A lysine in the middle of a target helix stood out at this site: the starting nanobody (VHH) met it with a salt bridge from CDR1 and two hydrophobic side chains from CDR3. The target was a PepSY domain-containing protein from Alteromonadaceae.

Target sequence: MKIILRTLLLIAYIGQGAAIAHQDHNEITSETALGIANKFVQQLTFKDFGYEVGQLNESWKSLTEANFSVIEVLEKSFIVSAANSSTNTVIYFEIAKNGSVLSVNASK

Starting nanobody: QVQLVESGGGLAKPGGSLRLSCVATGTISDILTMGWYRQAPGKDRELVAEIASLGFKYYADSVKGRFTISRDDAKNAVYLQMSDLKSEDTAVYYCNIADILDRDGGFDLEYYWGQGTRVTVSS

Every structure, gain and loss described here was computed, not measured. Numbering runs sequentially along each chain and follows no antibody scheme. Each mutant was made by swapping residues in the incumbent, the best binder design up to that point.

## Mutant 1: G55→P and Y58→E

The predicted binding call for G55→P with Y58→E was a loss. In CDR2, G55 had grazed target E65 and Y58 had rested on target E31. The mutant could not be placed reliably. A glutamate facing E31 may have been repelled, or proline may have strained the loop. The starting design stayed.

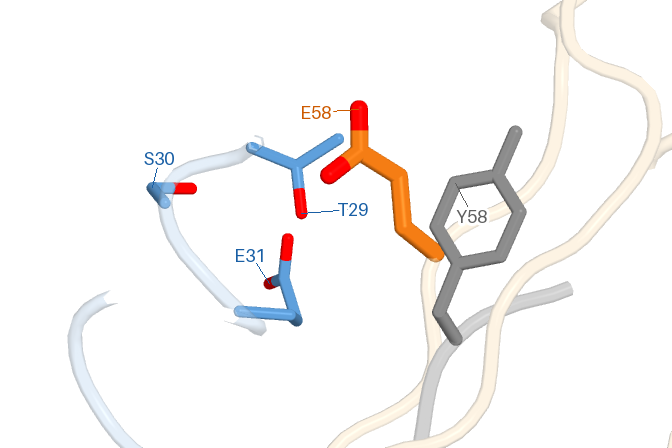
Y58→E beside target T29, S30 and E31, with the old side chain gray, the new one orange and target residues blue. Only one of the repeated predictions is pictured each time, with dashes for its possible hydrogen bonds; only those that persist from model to model count as bonds in the text.

## Mutant 2: E50→L and G105→P

With E50→L and G105→P in place, the incumbent was outperformed in predicted binding. In CDR2, leucine gave up the glutamate's hydrogen bonds to target T29 and T32. In CDR3, proline settled against target F40 and F49, aromatics that glycine had only brushed. The pose shifted, bringing binder D104 onto target F49 and the binder's G106 backbone into a hydrogen bond with target Q43. The new packing may have outweighed the lost bonds, though neither swap was tested alone. Both were carried forward.

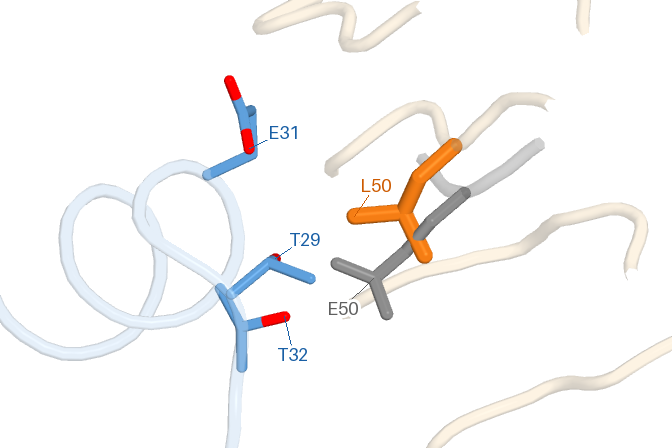
E50→L beside target T29, E31 and T32.

## Mutant 3: S53→D

Computed against the incumbent, S53→D came out positive for binding. The CDR2 serine had scarcely reached target K39. Aspartate formed a salt bridge with that lysine, hydrogen-bonded to target N38 and lay against target G35. A second carboxylate, joining binder D30, apparently suited the lysine's positive charge. The swap was kept.

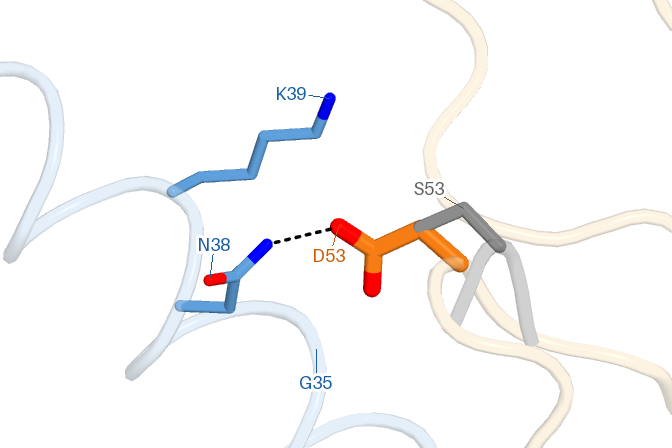
S53→D with target G35, N38 and K39.

## Mutant 4: R103→Q and G106→S

For the mutant with R103→Q and G106→S, predicted affinity declined sharply. Binder R103 had made slight contact with target Q43, while G106 had bonded to it through the backbone. No dependable pose emerged. The loop may have needed glycine's flexibility, although the lost charge could also have mattered. Neither swap was kept.

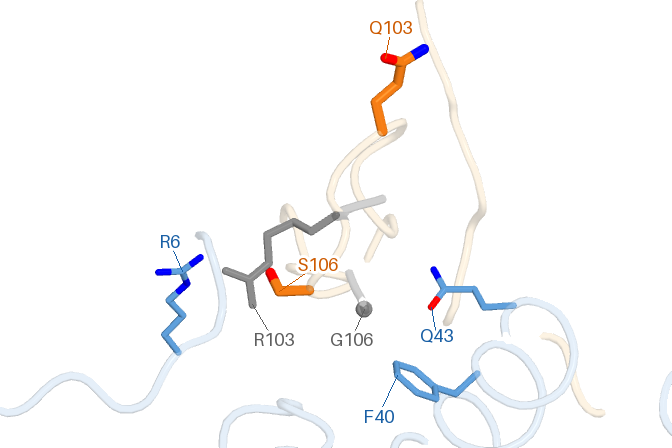
G106→S and R103→Q overlaid on the earlier pose, with target R6, F40 and Q43.

## Mutant 5: T33→V and D108→S

Once T33→V and D108→S were introduced, the nanobody was predicted to bind far more weakly. Binder T33 had sat against target T32, whereas D108 had no lasting target contact. Valine keeps threonine's shape but lacks its hydroxyl. With the new pose uncertain, the contacts did not explain so large a loss, and the incumbent stood.

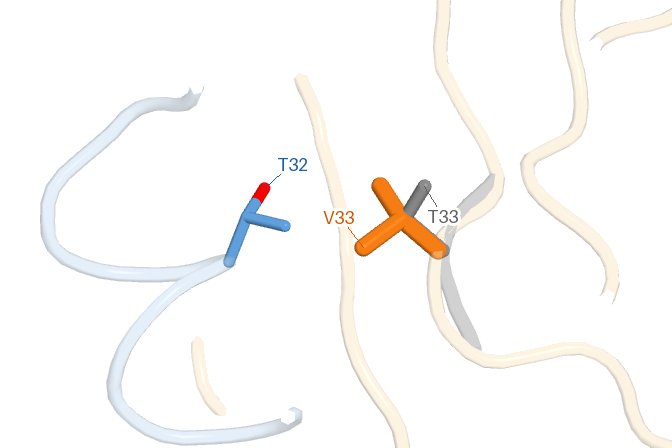
T33→V overlaid on the earlier pose, next to target T32.

## Mutant 6: I100→E and Y111→E

With I100→E and Y111→E on the binder, modelled affinity fell far below the incumbent's. In CDR3, I100 had leaned on target K39 and Y111 had skimmed target I28. The mutant had no clear placement and was dropped. Glutamate might seem a natural partner for lysine, but these two charges probably cost useful nonpolar packing.

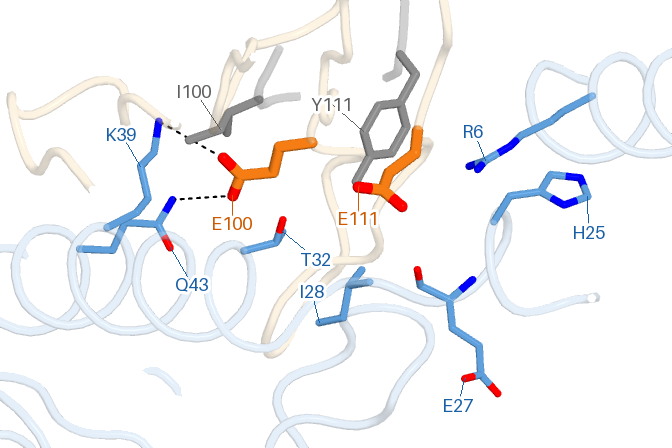
Y111→E and I100→E with target R6, H25, E27, I28, T32, K39 and Q43.

## Mutant 7: Y111→H and Y112→W

The computed call for Y111→H with Y112→W was a large loss of binding. Binder Y111 had only brushed target I28, and Y112 had made no consistent contact. No trustworthy pose resulted, and the pair was discarded. Direct contacts explained little; the tyrosines may instead have supported the shape of CDR3.

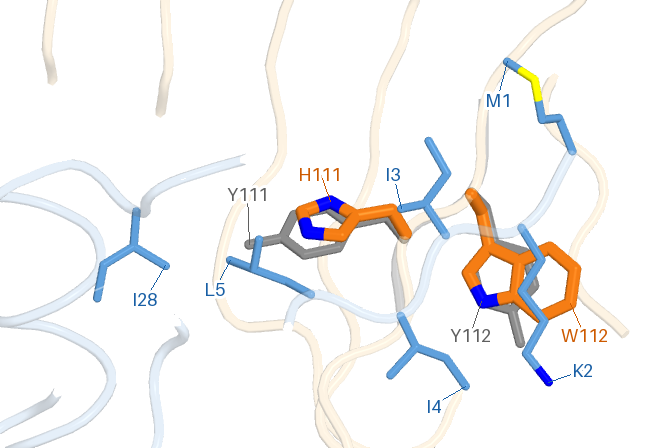
Y111→H and Y112→W overlaid on the earlier pose, with target M1 through L5 and I28.

## Mutant 8: F56→K and G106→R

When F56→K and G106→R went in, the incumbent remained by far the better predicted binder. Its F56 ring had covered target E31, L34 and E65, and its G106 backbone had bonded to target Q43. The mutant's position was unresolved. Despite the nearby acids, lysine may have been a poor substitute for a ring over L34, and arginine may have distorted CDR3.

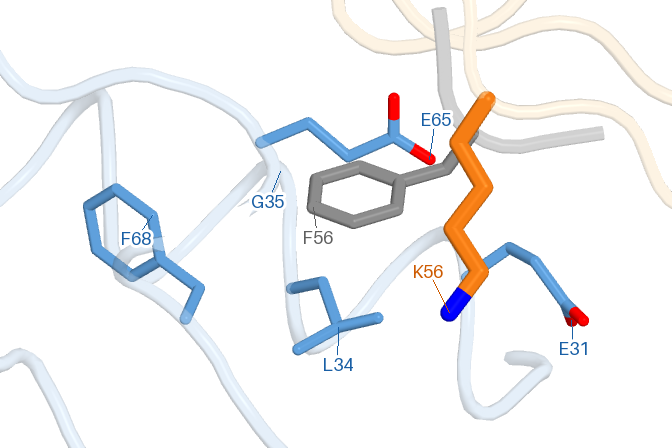
F56→K overlaid on the earlier pose, with target E31, L34, G35, E65 and F68.

## Mutant 9: Y111→F

Computed against the incumbent, Y111→F was negative for binding. Phenylalanine touched target I28 as lightly as tyrosine had. Elsewhere, binder L50 gained contact with target T29, but binder D53 lost its bond to target N38 and its packing against K39, and binder F107 left target I36. The hydroxyl thus seemed to matter indirectly, perhaps by helping to seat the loops. Tyrosine was retained.

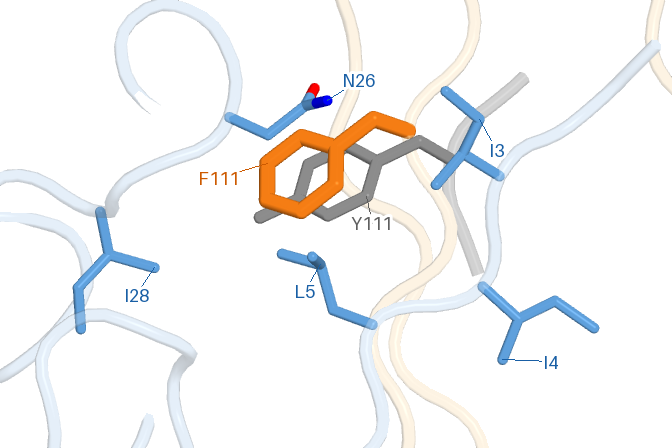
Y111→F with target I3, I4, L5, N26 and I28.

## Mutant 10: T33→K and P105→W

For the mutant with T33→K and P105→W, expected affinity dropped steeply. Binder T33 had contacted target T32, and binder P105 had lain against target F49. No convincing complex was found, and neither swap survived. Lysine may have crowded the helix, while tryptophan added bulk and removed proline's restraint on the loop.

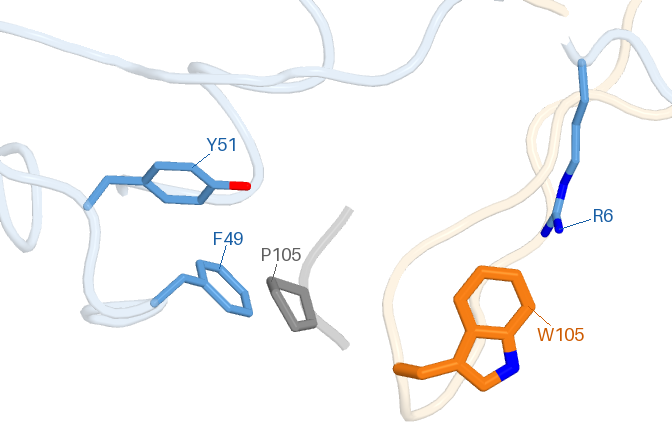
P105→W overlaid on the earlier pose, with target R6, F49 and Y51.

## Mutant 11: L32→F and Y58→D

Once L32→F and Y58→D were made, the nanobody became a much weaker predicted binder. In CDR1, L32 had fitted over target G35, I36 and K39; binder Y58 had met target E31. The new arrangement was uncertain. Phenylalanine may have been too large for the shallow spot above G35, and aspartate may have repelled E31. Both were rejected.

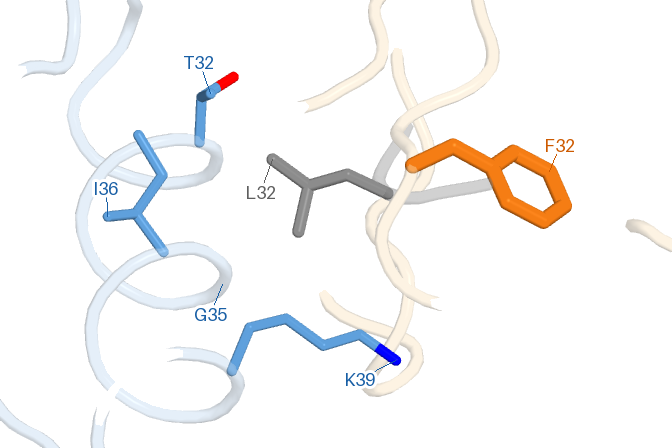
L32→F overlaid on the earlier pose, with target T32, G35, I36 and K39.

## Mutant 12: D53→S and Y111→E

With D53→S and Y111→E on the binder, predicted affinity decreased greatly, and the incumbent held. Serine removed the carboxylate that had engaged target N38 and K39, undoing an earlier gain, while glutamate replaced the ring near target I28. No reliable pose was obtained, and each swap's share of the loss was unknown.

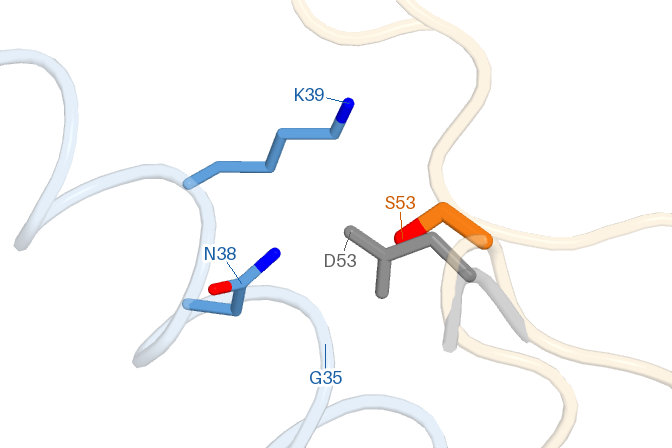
D53→S overlaid on the earlier pose, with target G35, N38 and K39.

## Mutant 13: D30→E and L50→P

The modelled binding call for D30→E with L50→P was a heavy loss. Binder E30 preserved the salt bridge to target K39, and P50 pressed on target E31, which leucine had only grazed. However, the pose moved: binder D53 lost its bond to target N38, and neither D53 nor I100 still packed against target K39. A longer acid or a proline-distorted backbone could have caused this. Neither was adopted.

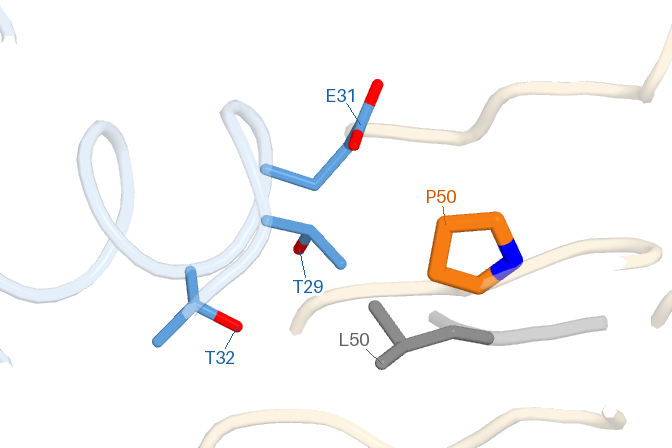
L50→P beside target T29, E31 and T32.

## Mutant 14: Y111→R and Y112→E

When Y111→R and Y112→E went ahead, the incumbent stayed much the better binder in the prediction. Its two tyrosines had offered just a glancing contact with target I28, yet the mutant could not be positioned with confidence. As before, this suggested a structural role at the base of CDR3.

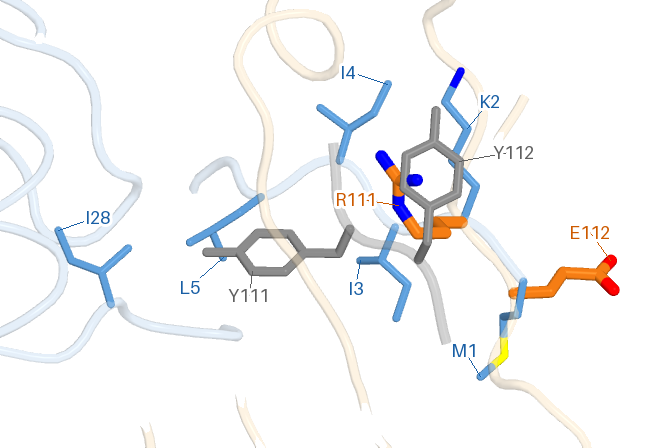
Y111→R and Y112→E overlaid on the earlier pose, with target M1 through L5 and I28.

## Mutant 15: T33→D and L50→F

Computed against the incumbent, T33→D with L50→F was strongly negative for binding. Binder T33 had rested on target T32, with binder L50 loosely touching target T29, E31 and T32. The new pose was indeterminate. An added charge and a bulky ring may have been too much for this small patch, and both were left behind.

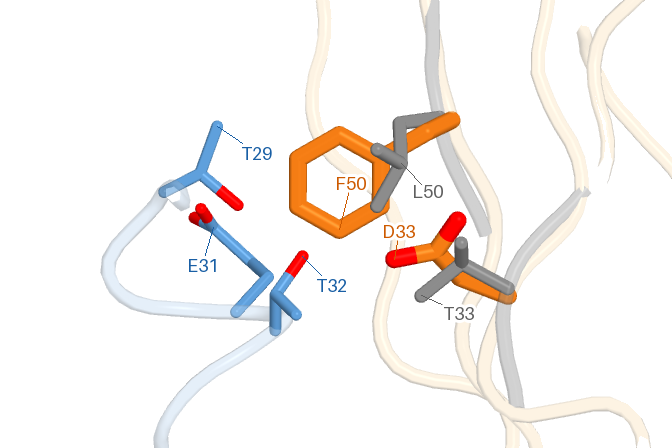
L50→F and T33→D overlaid on the earlier pose, with target T29, E31 and T32.

## Mutant 16: Y58→L and D102→G

For the mutant with Y58→L and D102→G, modelled affinity declined severely. The swaps removed the ring lying on target E31 and an aspartate that had hydrogen-bonded to target Q43. No firm pose remained to show which mattered more, and the incumbent was unchanged.

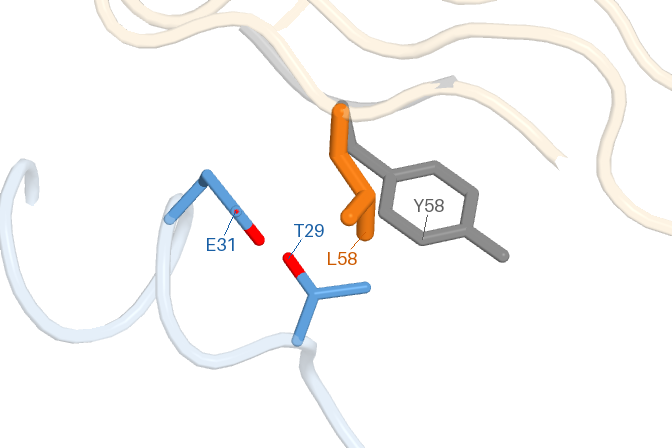
Y58→L overlaid on the earlier pose, with target T29 and E31.

## Mutant 17: L54→E and Y58→E

Once L54→E and Y58→E were introduced, predicted binding became far weaker. Binder L54 had nestled among target N38, T64, E65 and F68, and binder Y58 against target E31. The mutant lacked a credible pose and was set aside. Each swap probably traded packing for repulsion from a target glutamate.

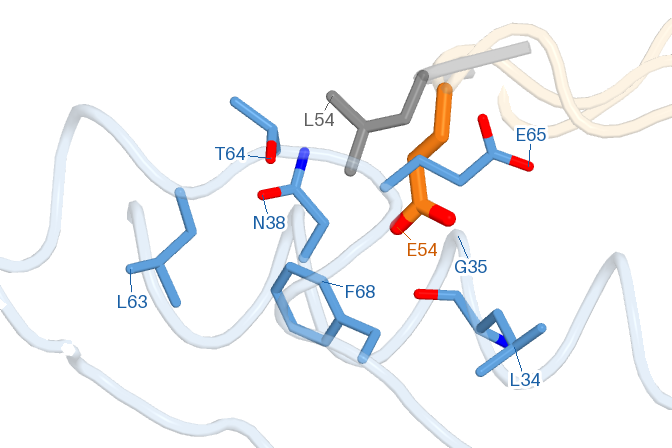
L54→E overlaid on the earlier pose, with target residues including N38, T64, E65 and F68.

## Mutant 18: L50→E and L109→Y

With L50→E and L109→Y on the binder, predicted affinity rose far above the incumbent's. The restored glutamate regained its hydrogen bonds to target T29 and T32. Binder L109 had hardly touched target T32 and I36, whereas the longer tyrosine reached target G99, packing there and hydrogen-bonding to its backbone. Binder L32 traded contact with target K39 for T32, and binder D30 and Y58 gained packing on target K39 and T29, respectively. Both swaps plausibly helped, though neither was isolated, and both were kept.

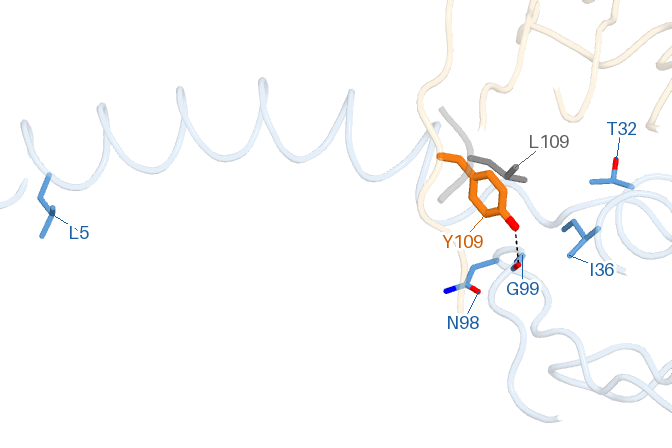
L109→Y with target L5, T32, I36, N98 and G99.

## What the predictions favored

Mutant 18 was the best design overall, predicted to bind far better than the start. It carried S53→D, G105→P and L109→Y, with position 50 back at glutamate.

Final sequence: QVQLVESGGGLAKPGGSLRLSCVATGTISDILTMGWYRQAPGKDRELVAEIADLGFKYYADSVKGRFTISRDDAKNAVYLQMSDLKSEDTAVYYCNIADILDRDPGFDYEYYWGQGTRVTVSS

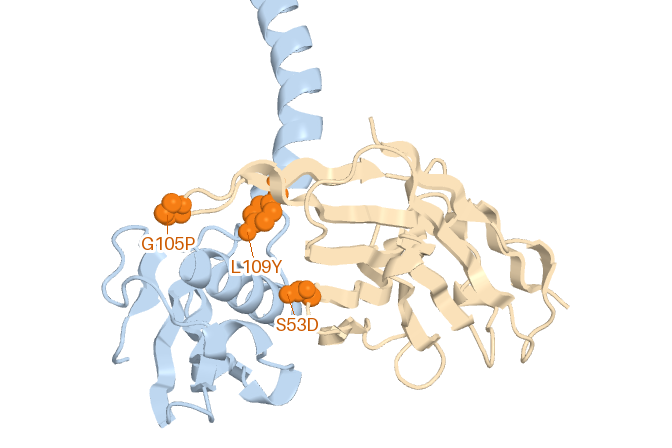
The final complex, with the target pale blue, the binder pale orange and side chains that differ from the start as orange spheres.

The predictions favored a binder that surrounded target K39 with short acids at positions 30 and 53 and nonpolar I100 and F107. Aspartate at 53 was the only gain shown by a single swap. Binder L32 and T33 fitted closely along the target helix, while L54, F56 and Y58 laid nonpolar or aromatic surfaces over target F68, L34 and E31. The best design also set P105 against the target's aromatic F40, F49 and Y51, and made hydrogen bonds from binder E50 to target T29 and T32 and from binder Y109 to target G99.

Judging mostly from paired swaps, the predictions disfavored acids at binder positions 54 and 58, near the target's glutamates, along with charges at 33, 56 or 100, extra bulk at 32, proline or phenylalanine at 50, and replacement of G106. They also favored leaving binder Y111 and Y112 alone, however little those residues touched the target.